# Mutating a minibinder against a phage tail protein

The starting design is a 76-residue minibinder that lays a helix, strands and loops against a phage tail protein, possibly a single domain of it.

Starting design: SEDDVEVEVEITQKNGEKVTLLVVINEDNKIVSLASKNKKPGRLSLASIKIKELNKPPSFMAILVILPFVIYVFVR

Target: MAISFLVSSNSTVNIYLSFDPSIQLDDDQRTEYLTTGVFNGIAQEDATKFTLKALSPAEREEAEMKAGSFTRSELGRLLWIESPDDDKEKATWHHALSEEEKQALSSYQAYLNRVYLEMIDASLVSIDGEDANLESIQTIRPEAHRIQAITELVLHIQRISLVGDVGK

Backbone model:
């Protein structure tokens, strides 16, 4: 028997947030869920279901465009340089960022947070079967839960968008 | 800072090759240092991600900051 785990740009998946009181996950199960998508916990029937669709490369590119622009020249150097051969230098060289490089990394993270919101807006279909969008997430309280929800949703969106070409 | 968390992030590609990143996160859960141990790889085909502490265990929020960042920057 063949069981398809195919996820296309038109497919949807249901996910849970790890802090949902109707979800039982220990620390190892929570990490596994957020890193692999394997849910080995217990979800009670009243657990809140977020329905997400996978984003195509074009849809991810559109989210980037909506998030704005960012100049990557200094960050590109940080991300793609060779490690020093000397182990002592390896242990210390990432701490030697210039103030300009630190600012570029901070600005890039701010840009990525905007991309994340655009990805959620594009991917979120419904909450418990009712049409939803990014505004539905922005009303979550307390703020700590809203921030965690945004981050967890992005992880799930990234995973399902990347797996669609591979898990066949 | 002495409160900074240092981790090694290992990305395993589908062909079995590994890419290793050194990531430093401050107490506000912002990435303040990032380096790759490898030459500029192309976009990666993700099979798994492992986070290994170097100085102290990362908090759950630090993991939540690291993972989407790494996936976005280094994976399709």
């Amino acid at each position: 028997m063949a069981i398809s785990f195919l996820v296309s740009s038109n497919s949807t998946v249901n996910i849970y947030l790890s802090f949902d009181p109707s979800i039982q996950l220990d620390d190892d199960q929570r990490t596994e869920y957020l890193t692999t998508g394997v849910f080995n916990g217990i979800a009670q029937e009243d657990a809140t279901k977020f329905t997400l669709k996978a984003l195509s490369p074009a849809e991810r590119e559109e989210a980037e465009m909506k998030a704005g622009s960012f100049t990557r020249s200094e960050l590109g150097r940080l991300l793609w340089i060779e490690s020093p051969d000397d182990d002592k230098e390896k242990a210390t060289w990432h701490h030697a960022l210039s103030e300009e490089e630190k600012q570029a990394l901070s600005s890039y993270q701010a840009y990525l947070n905007r991309v994340y919101l655009e990805m959620i807006d594009a991917s979120l279909v419904s909450i418990d079967g009712e049409d939803a969008n990014l505004e539905s997430i922005q009303t979550i309280r307390p703020e700590a839960h809203r921030i965690q929800a945004i981050t967890e949703l992005v992880l799930h969106i990234q995973r399902i968008s990347l797996v669609g070409d591979v898990g066949k | 800072s002495e409160d900074d968390v240092e981790v090694e992030v290992e990305i395993t590609q589908k062909n079995g090759e590994k890419v290793t990143l050194l990531v430093v996160i401050n107490e506000d859960n912002k990435i303040v240092s990032l380096a790759s141990k490898n030459k500029k790889p192309g976009r990666l085909s993700l099979a798994s991600i492992k986070i290994k502490e170097l100085n102290k265990p990362p908090s759950f929020m630090a993991i939540l900051v690291i993972l989407p960042f790494v996936i976005y920057v280094f994976v399709r």

Along the binder's helix, F60 meets target R30 and L34, while L64, L67 and P68 cover the target's Q148 to Q158 stretch. Binder F69 and Y72 both rest against target L112. The binder's third strand and the following loop reach target L79, W80 and S83.

All structures and effects here come from computation, with no experiment behind them. Each step mutates the working design, the best so far, and is compared with it.

## Step 1: E6Q+N38G+F69I

Problem: What follows from removing a charge in the first strand, a loop side chain and an aromatic ring in the helix?

Solution: Computed binding goes down sharply, and the mutations are dropped. Binder F69 touches target Y108, Q109 and L112 and makes a backbone hydrogen bond to target Y116. Isoleucine keeps only the L112 contact, and the binder moves. The other two positions only graze the target, so the missing ring is a likely cause, though not an isolated one.

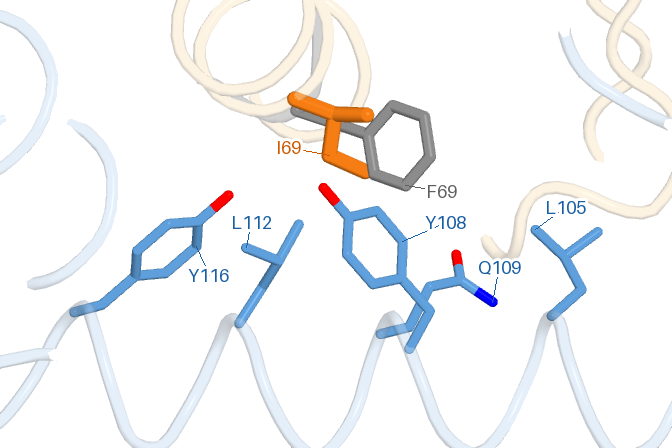
F69I beside target Y108, Q109, L112 and Y116, with the old side chain gray, the new one orange and target residues blue. In every panel, a dashed line is a polar contact in that particular model; the text follows the consensus of the predictions, so the two can differ.

## Step 2: V32L+A35G+L67P

Problem: How do two third-strand mutations and a new proline in the helix fare?

Solution: They bring a large predicted loss and are discarded. Binder L67 lies against target L155, but the variant cannot be placed reliably. Proline may distort the helix, or glycine may loosen the strand.

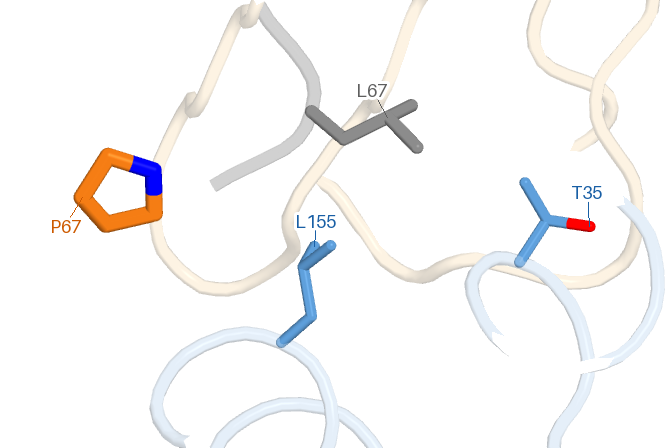
L67P near target T35 and L155, with the variant overlaid on the earlier pose.

## Step 3: E6F

Problem: What does an aromatic ring do in place of a first-strand glutamate?

Solution: Predicted affinity is about the same, so E6 stays. Glutamate skims target H94 and H95, whereas phenylalanine settles against target A91 and H94. Binder E8 gains a salt bridge to target K90, and binder F74 leaves target W80. The added contacts yield no net benefit.

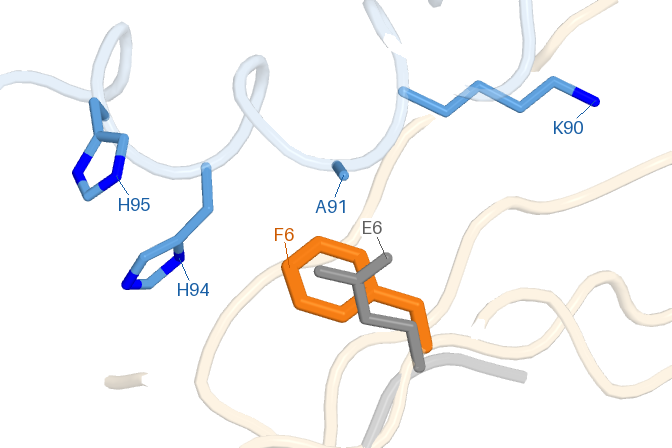
E6F with target K90, A91, H94 and H95.

## Step 4: P68Y

Problem: What happens when the helix proline becomes tyrosine?

Solution: Predicted affinity is far lower, and the mutation is rejected. Proline nestles among target Y116, T151 and L155, with a backbone hydrogen bond to target Q158. No dependable binding arrangement emerges with tyrosine, suggesting that its ring is too large for this space.

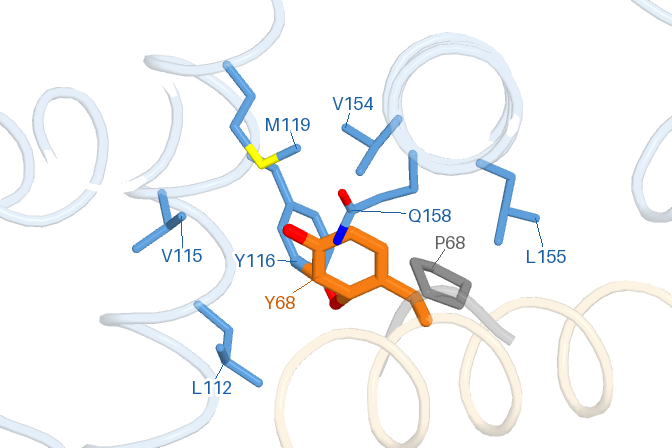
P68Y among target Y116, M119, L155 and Q158.

## Step 5: L34I+A35F+F60M

Problem: How do three hydrophobic swaps, two in the third strand and one in the helix, add up?

Solution: Computed binding holds roughly level, and none is kept. Binder I34 still meets target L79, and binder M60 still meets target R30 and L34. Binder F35 reaches target I81, S83, W93 and H94, well beyond alanine's light touch. Binder K14 and I31 lose packing contacts, which may offset this.

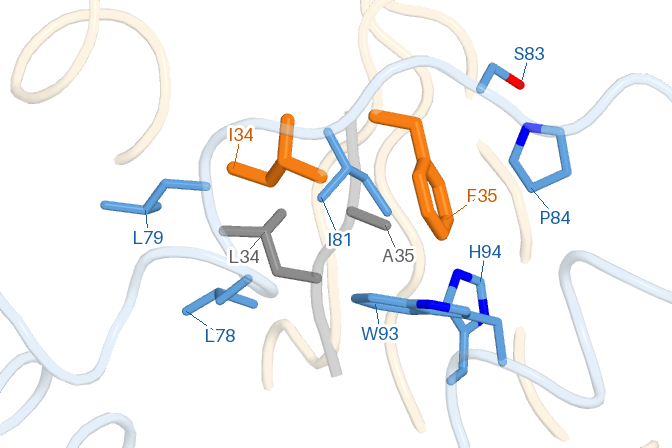
A35F and L34I with target L79, I81, S83, W93 and H94.

## Step 6: K14A+V32L+P68S

Problem: What comes of trimming a loop lysine, enlarging a strand valine and putting serine in the helix?

Solution: There is no clear predicted change, so the working design stands. Binder A14 gives up target V166, and position 32 remains peripheral. Binder S68 sits against target Y116 and L155, and its backbone hydrogen bond switches from target Q158 to Y116. A small side chain appears to fit here, although neighboring helix residues lose some contacts.

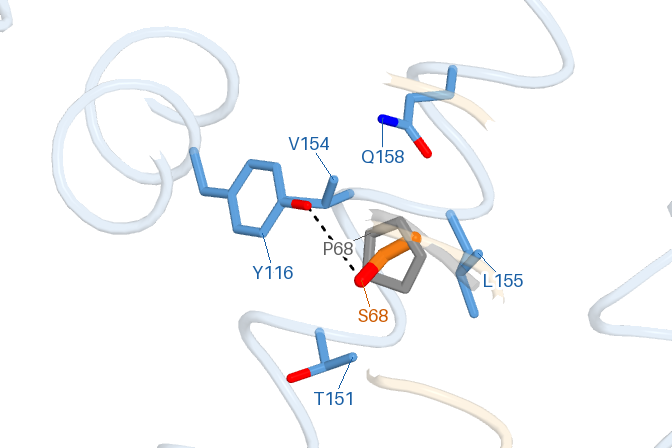
P68S with target Y116, T151, L155 and Q158.

## Step 7: I31H

Problem: How does histidine serve in place of a loop isoleucine?

Solution: The predicted loss is large, and I31 stays. Isoleucine leans on target Q109 and hydrogen-bonds to it through the backbone, while the histidine variant has no trustworthy placement. A polar ring may fit poorly here or unsettle the binder's own fold.

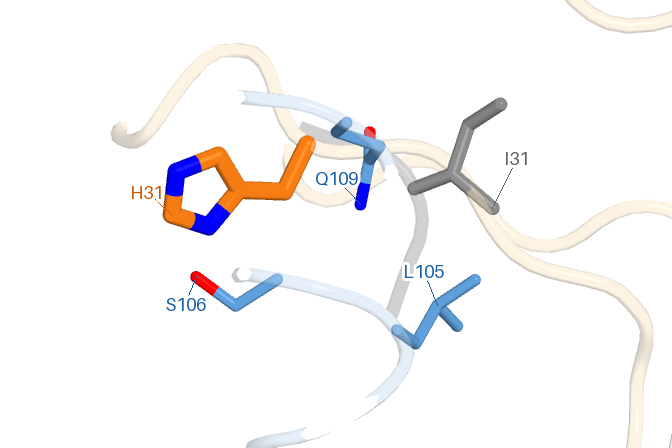
I31H near target L105, S106 and Q109, with the variant overlaid on the earlier pose.

## Step 8: F69W

Problem: What does a larger aromatic group do at this helix position?

Solution: Computed binding goes down, so F69 remains. Tryptophan keeps target Y108, L112 and the backbone bond to Y116, but trades target Q109 for L79. Binder I31 also loses its packing against Q109, and binder R76 approaches the like-charged target R72. The site seems to suit phenylalanine's shape better.

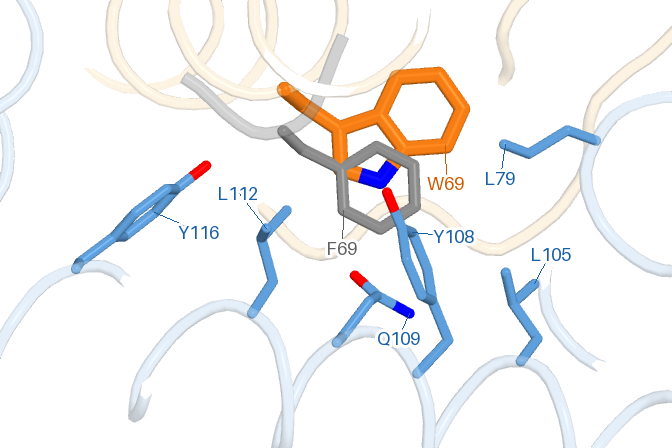
F69W with target L79, Y108, Q109, L112 and Y116.

## Step 9: S33L

Problem: What if a third-strand serine becomes hydrophobic?

Solution: Predicted affinity hardly moves, and the mutation is left behind. Serine brushes target H95, L97 and L105, while leucine makes fuller contact with target H94 and L97. Elsewhere, binder K14 parts from target V166.

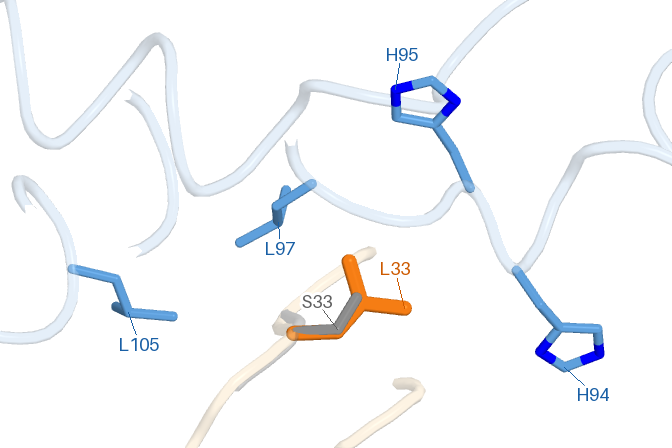
S33L with target H94, H95, L97 and L105.

## Step 10: A35L

Problem: What does leucine do two positions along the same strand?

Solution: Computed binding is essentially unchanged, so A35 stays. Leucine firms up alanine's faint contact with target W93, and binder E6 gains a hydrogen bond to target H94. Extra hydrophobic bulk facing this target loop again seems to earn little.

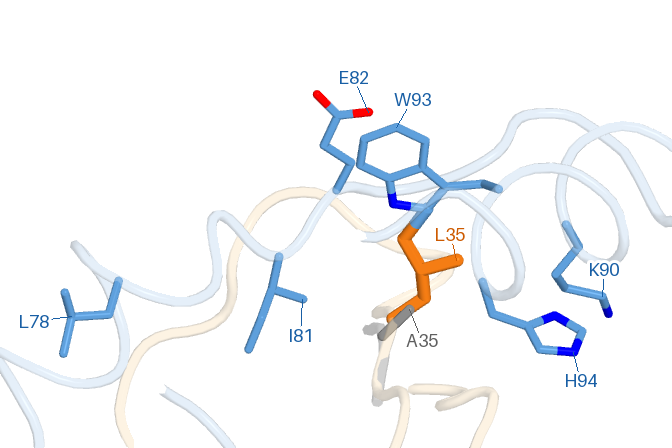
A35L with target I81, W93 and H94.

## Step 11: P68W+V73M+F74Q

Problem: How does the helix respond to tryptophan, methionine and glutamine together?

Solution: A large predicted loss rules out the set. Binder P68 normally sits among target Y116, T151 and L155, with binder V73 and F74 near target W80. The variant finds no reliable position. Crowding at 68 would agree with step 4, but the other mutations may contribute.

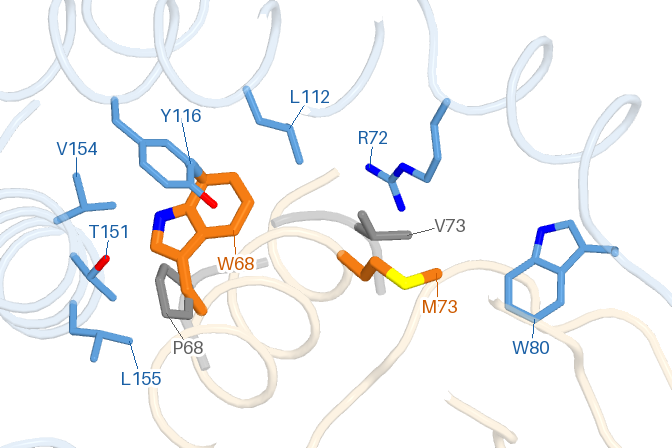
P68W and V73M with target R72, W80, Y116 and L155.

## Step 12: F74N

Problem: What happens when a small amide replaces the ring at the helix's end?

Solution: Predicted affinity is lower, and F74 is retained. Phenylalanine rests against target W80, whereas asparagine makes no lasting contact, and binder K14 loses target V166. Lost aromatic packing is at most a partial explanation, since the W80 contact disappears without cost in step 3.

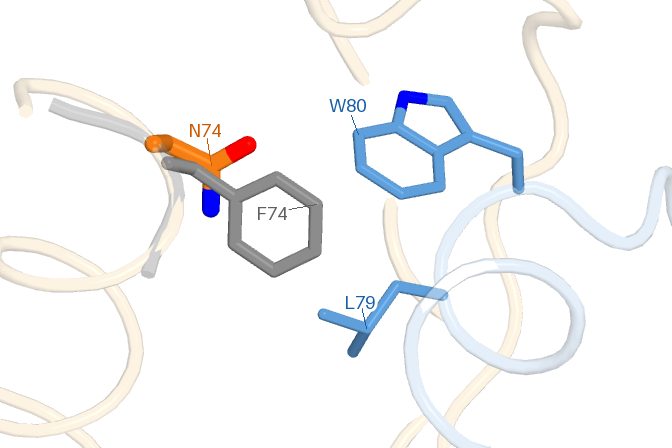
F74N beside target L79 and W80.

## Step 13: K14T+V24I+I31H

Problem: How does I31H behave alongside another loop mutation and a second-strand swap?

Solution: Computed binding falls steeply, and all three are dropped. Binder K14 and I31 ordinarily touch target V166 and Q109 respectively, while V24 has no regular partner. The variant cannot be placed with confidence. I31H alone does the same, so it is probably enough to explain this.

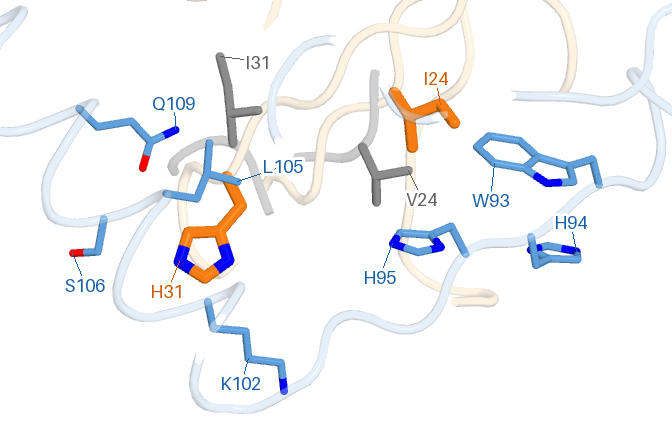
I31H and V24I with target H94, L105, S106 and Q109.

## Step 14: P41I+S48G+I63R

Problem: What results from isoleucine in a loop, glycine in the fourth strand and arginine in the helix?

Solution: The result is a predicted gain, and this becomes the working design. Position 41 leaves target W80 for light contact with target I81 and S83. Position 63, previously out of contact, now grazes target T31, and 48 stays off the interface. Binder I49 gains target T35, while other contacts with target L79 and W80 vanish. The contacts do not clearly explain the gain, and no single mutation can take the credit.

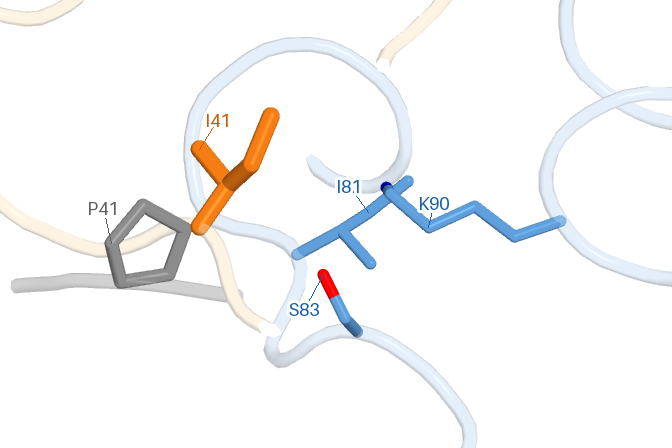
P41I near target I81, S83 and K90, with the old binder overlaid on the new pose.

## Step 15: P58L

Problem: What does replacing a loop proline just before the helix do?

Solution: Computed binding goes down, so P58 stays. Neither residue holds a contact with the target. Binder K37 comes near target K90, another positive charge, and proline's rigidity may help position the helix, but both explanations are tentative.

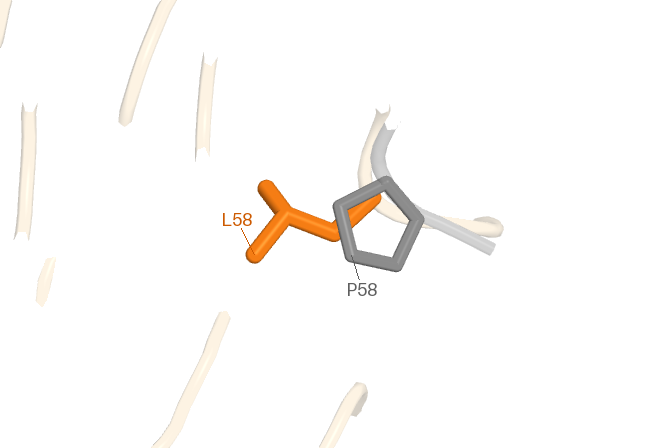
P58L, with no target residue close enough to be drawn.

## Step 16: P68A

Problem: How does alanine compare with the proline inside the helix?

Solution: Predicted affinity is higher, and P68A joins the working design. Proline here touches target T151 and L155, with a backbone bond to target Q158. Alanine lies against target Y116 and L155 and bonds to Y116 instead. Binder M61 picks up target T151 and binder L34 regains target L79, though some other contacts lapse. Alanine plausibly fits the tight space while favoring a regular helix more than proline or serine does.

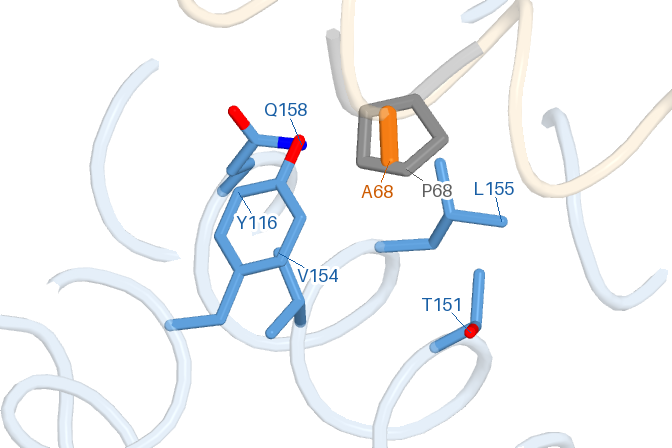
P68A with target Y116, T151, L155 and Q158.

## Step 17: F69E

Problem: What happens with a negative charge at the next helix position?

Solution: This is a predicted loss, and the mutation is set aside. Of phenylalanine's target partners, Y108, Q109, L112 and Y116, glutamate keeps only L112. The binder repositions, and its Y72 loses packing against target E64 and M119. A carboxylate probably suits this largely nonpolar patch poorly.

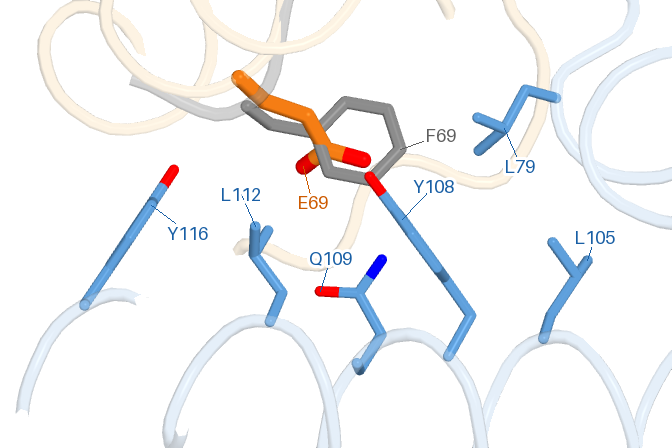
F69E with target Y108, Q109, L112 and Y116.

## Step 18: F60W+M61S+R76L

Problem: What follows from enlarging one early helix residue, shrinking its neighbor and making the C-terminal residue hydrophobic?

Solution: Predicted affinity is lower, leaving the working design unchanged. Binder W60 keeps target R30 but exchanges L34 and Q148 for T31. Binder M61 covers target I147, Q148 and T151, whereas serine only skims Q148. Binder L76 adds contact with target Q158 and L162. Poorer packing early in the helix may outweigh that addition, though the effects are not separated.

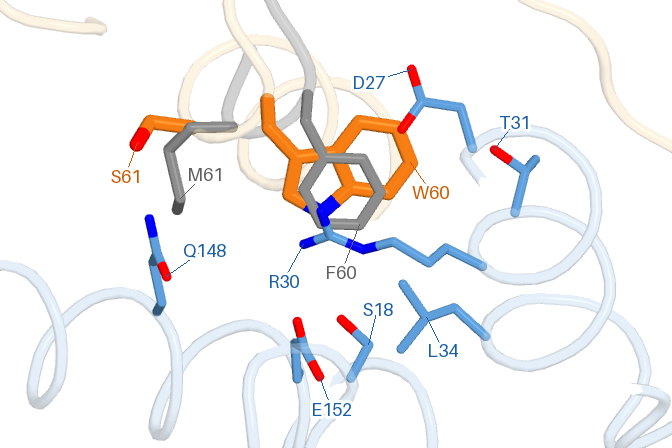
F60W and M61S with target R30, T31, L34 and Q148.

## The final design

The best design comes from step 16 and carries P41I+S48G+I63R+P68A. It shows a large predicted gain over the start, with a confidently modelled interface.

Final sequence: SEDDVEVEVEITQKNGEKVTLLVVINEDNKIVSLASKNKKIGRLSLAGIKIKELNKPPSFMARLVILAFVIYVFVR

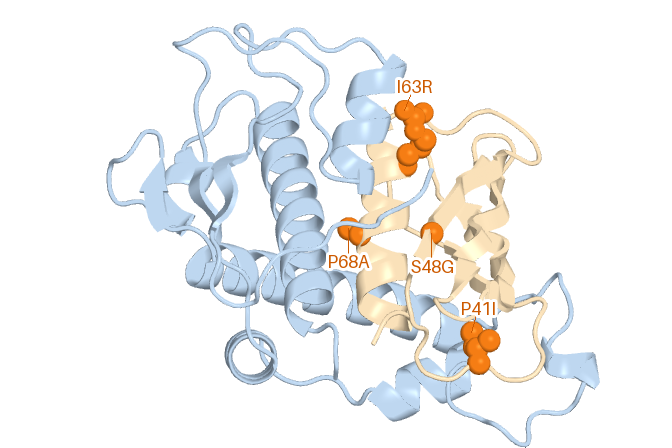
The whole final complex, with the target pale blue, the binder pale orange and side chains that differ from the start as orange spheres.

## What this target wants

The predictions favor an interface carried by the binder's helix. Large hydrophobic residues at 60 and 61 cover target R30, L34, I147, Q148 and T151, with binder L64 alongside. Position 68 does best small, with alanine against target Y116 and L155. At 69, phenylalanine beats every replacement tried against target Y108, Q109 and L112. Binder Y72, never mutated, hydrogen-bonds to target E64 and lies against target V115 and M119.

The predictions also favor keeping binder I31, P58 and F74, and taking I41, G48 and R63 as a set. Added bulk facing the target's W93 and H94 loop makes little difference. They argue against large rings at 68, charge or extra bulk at 69, histidine at 31 and, less certainly, proline at 67.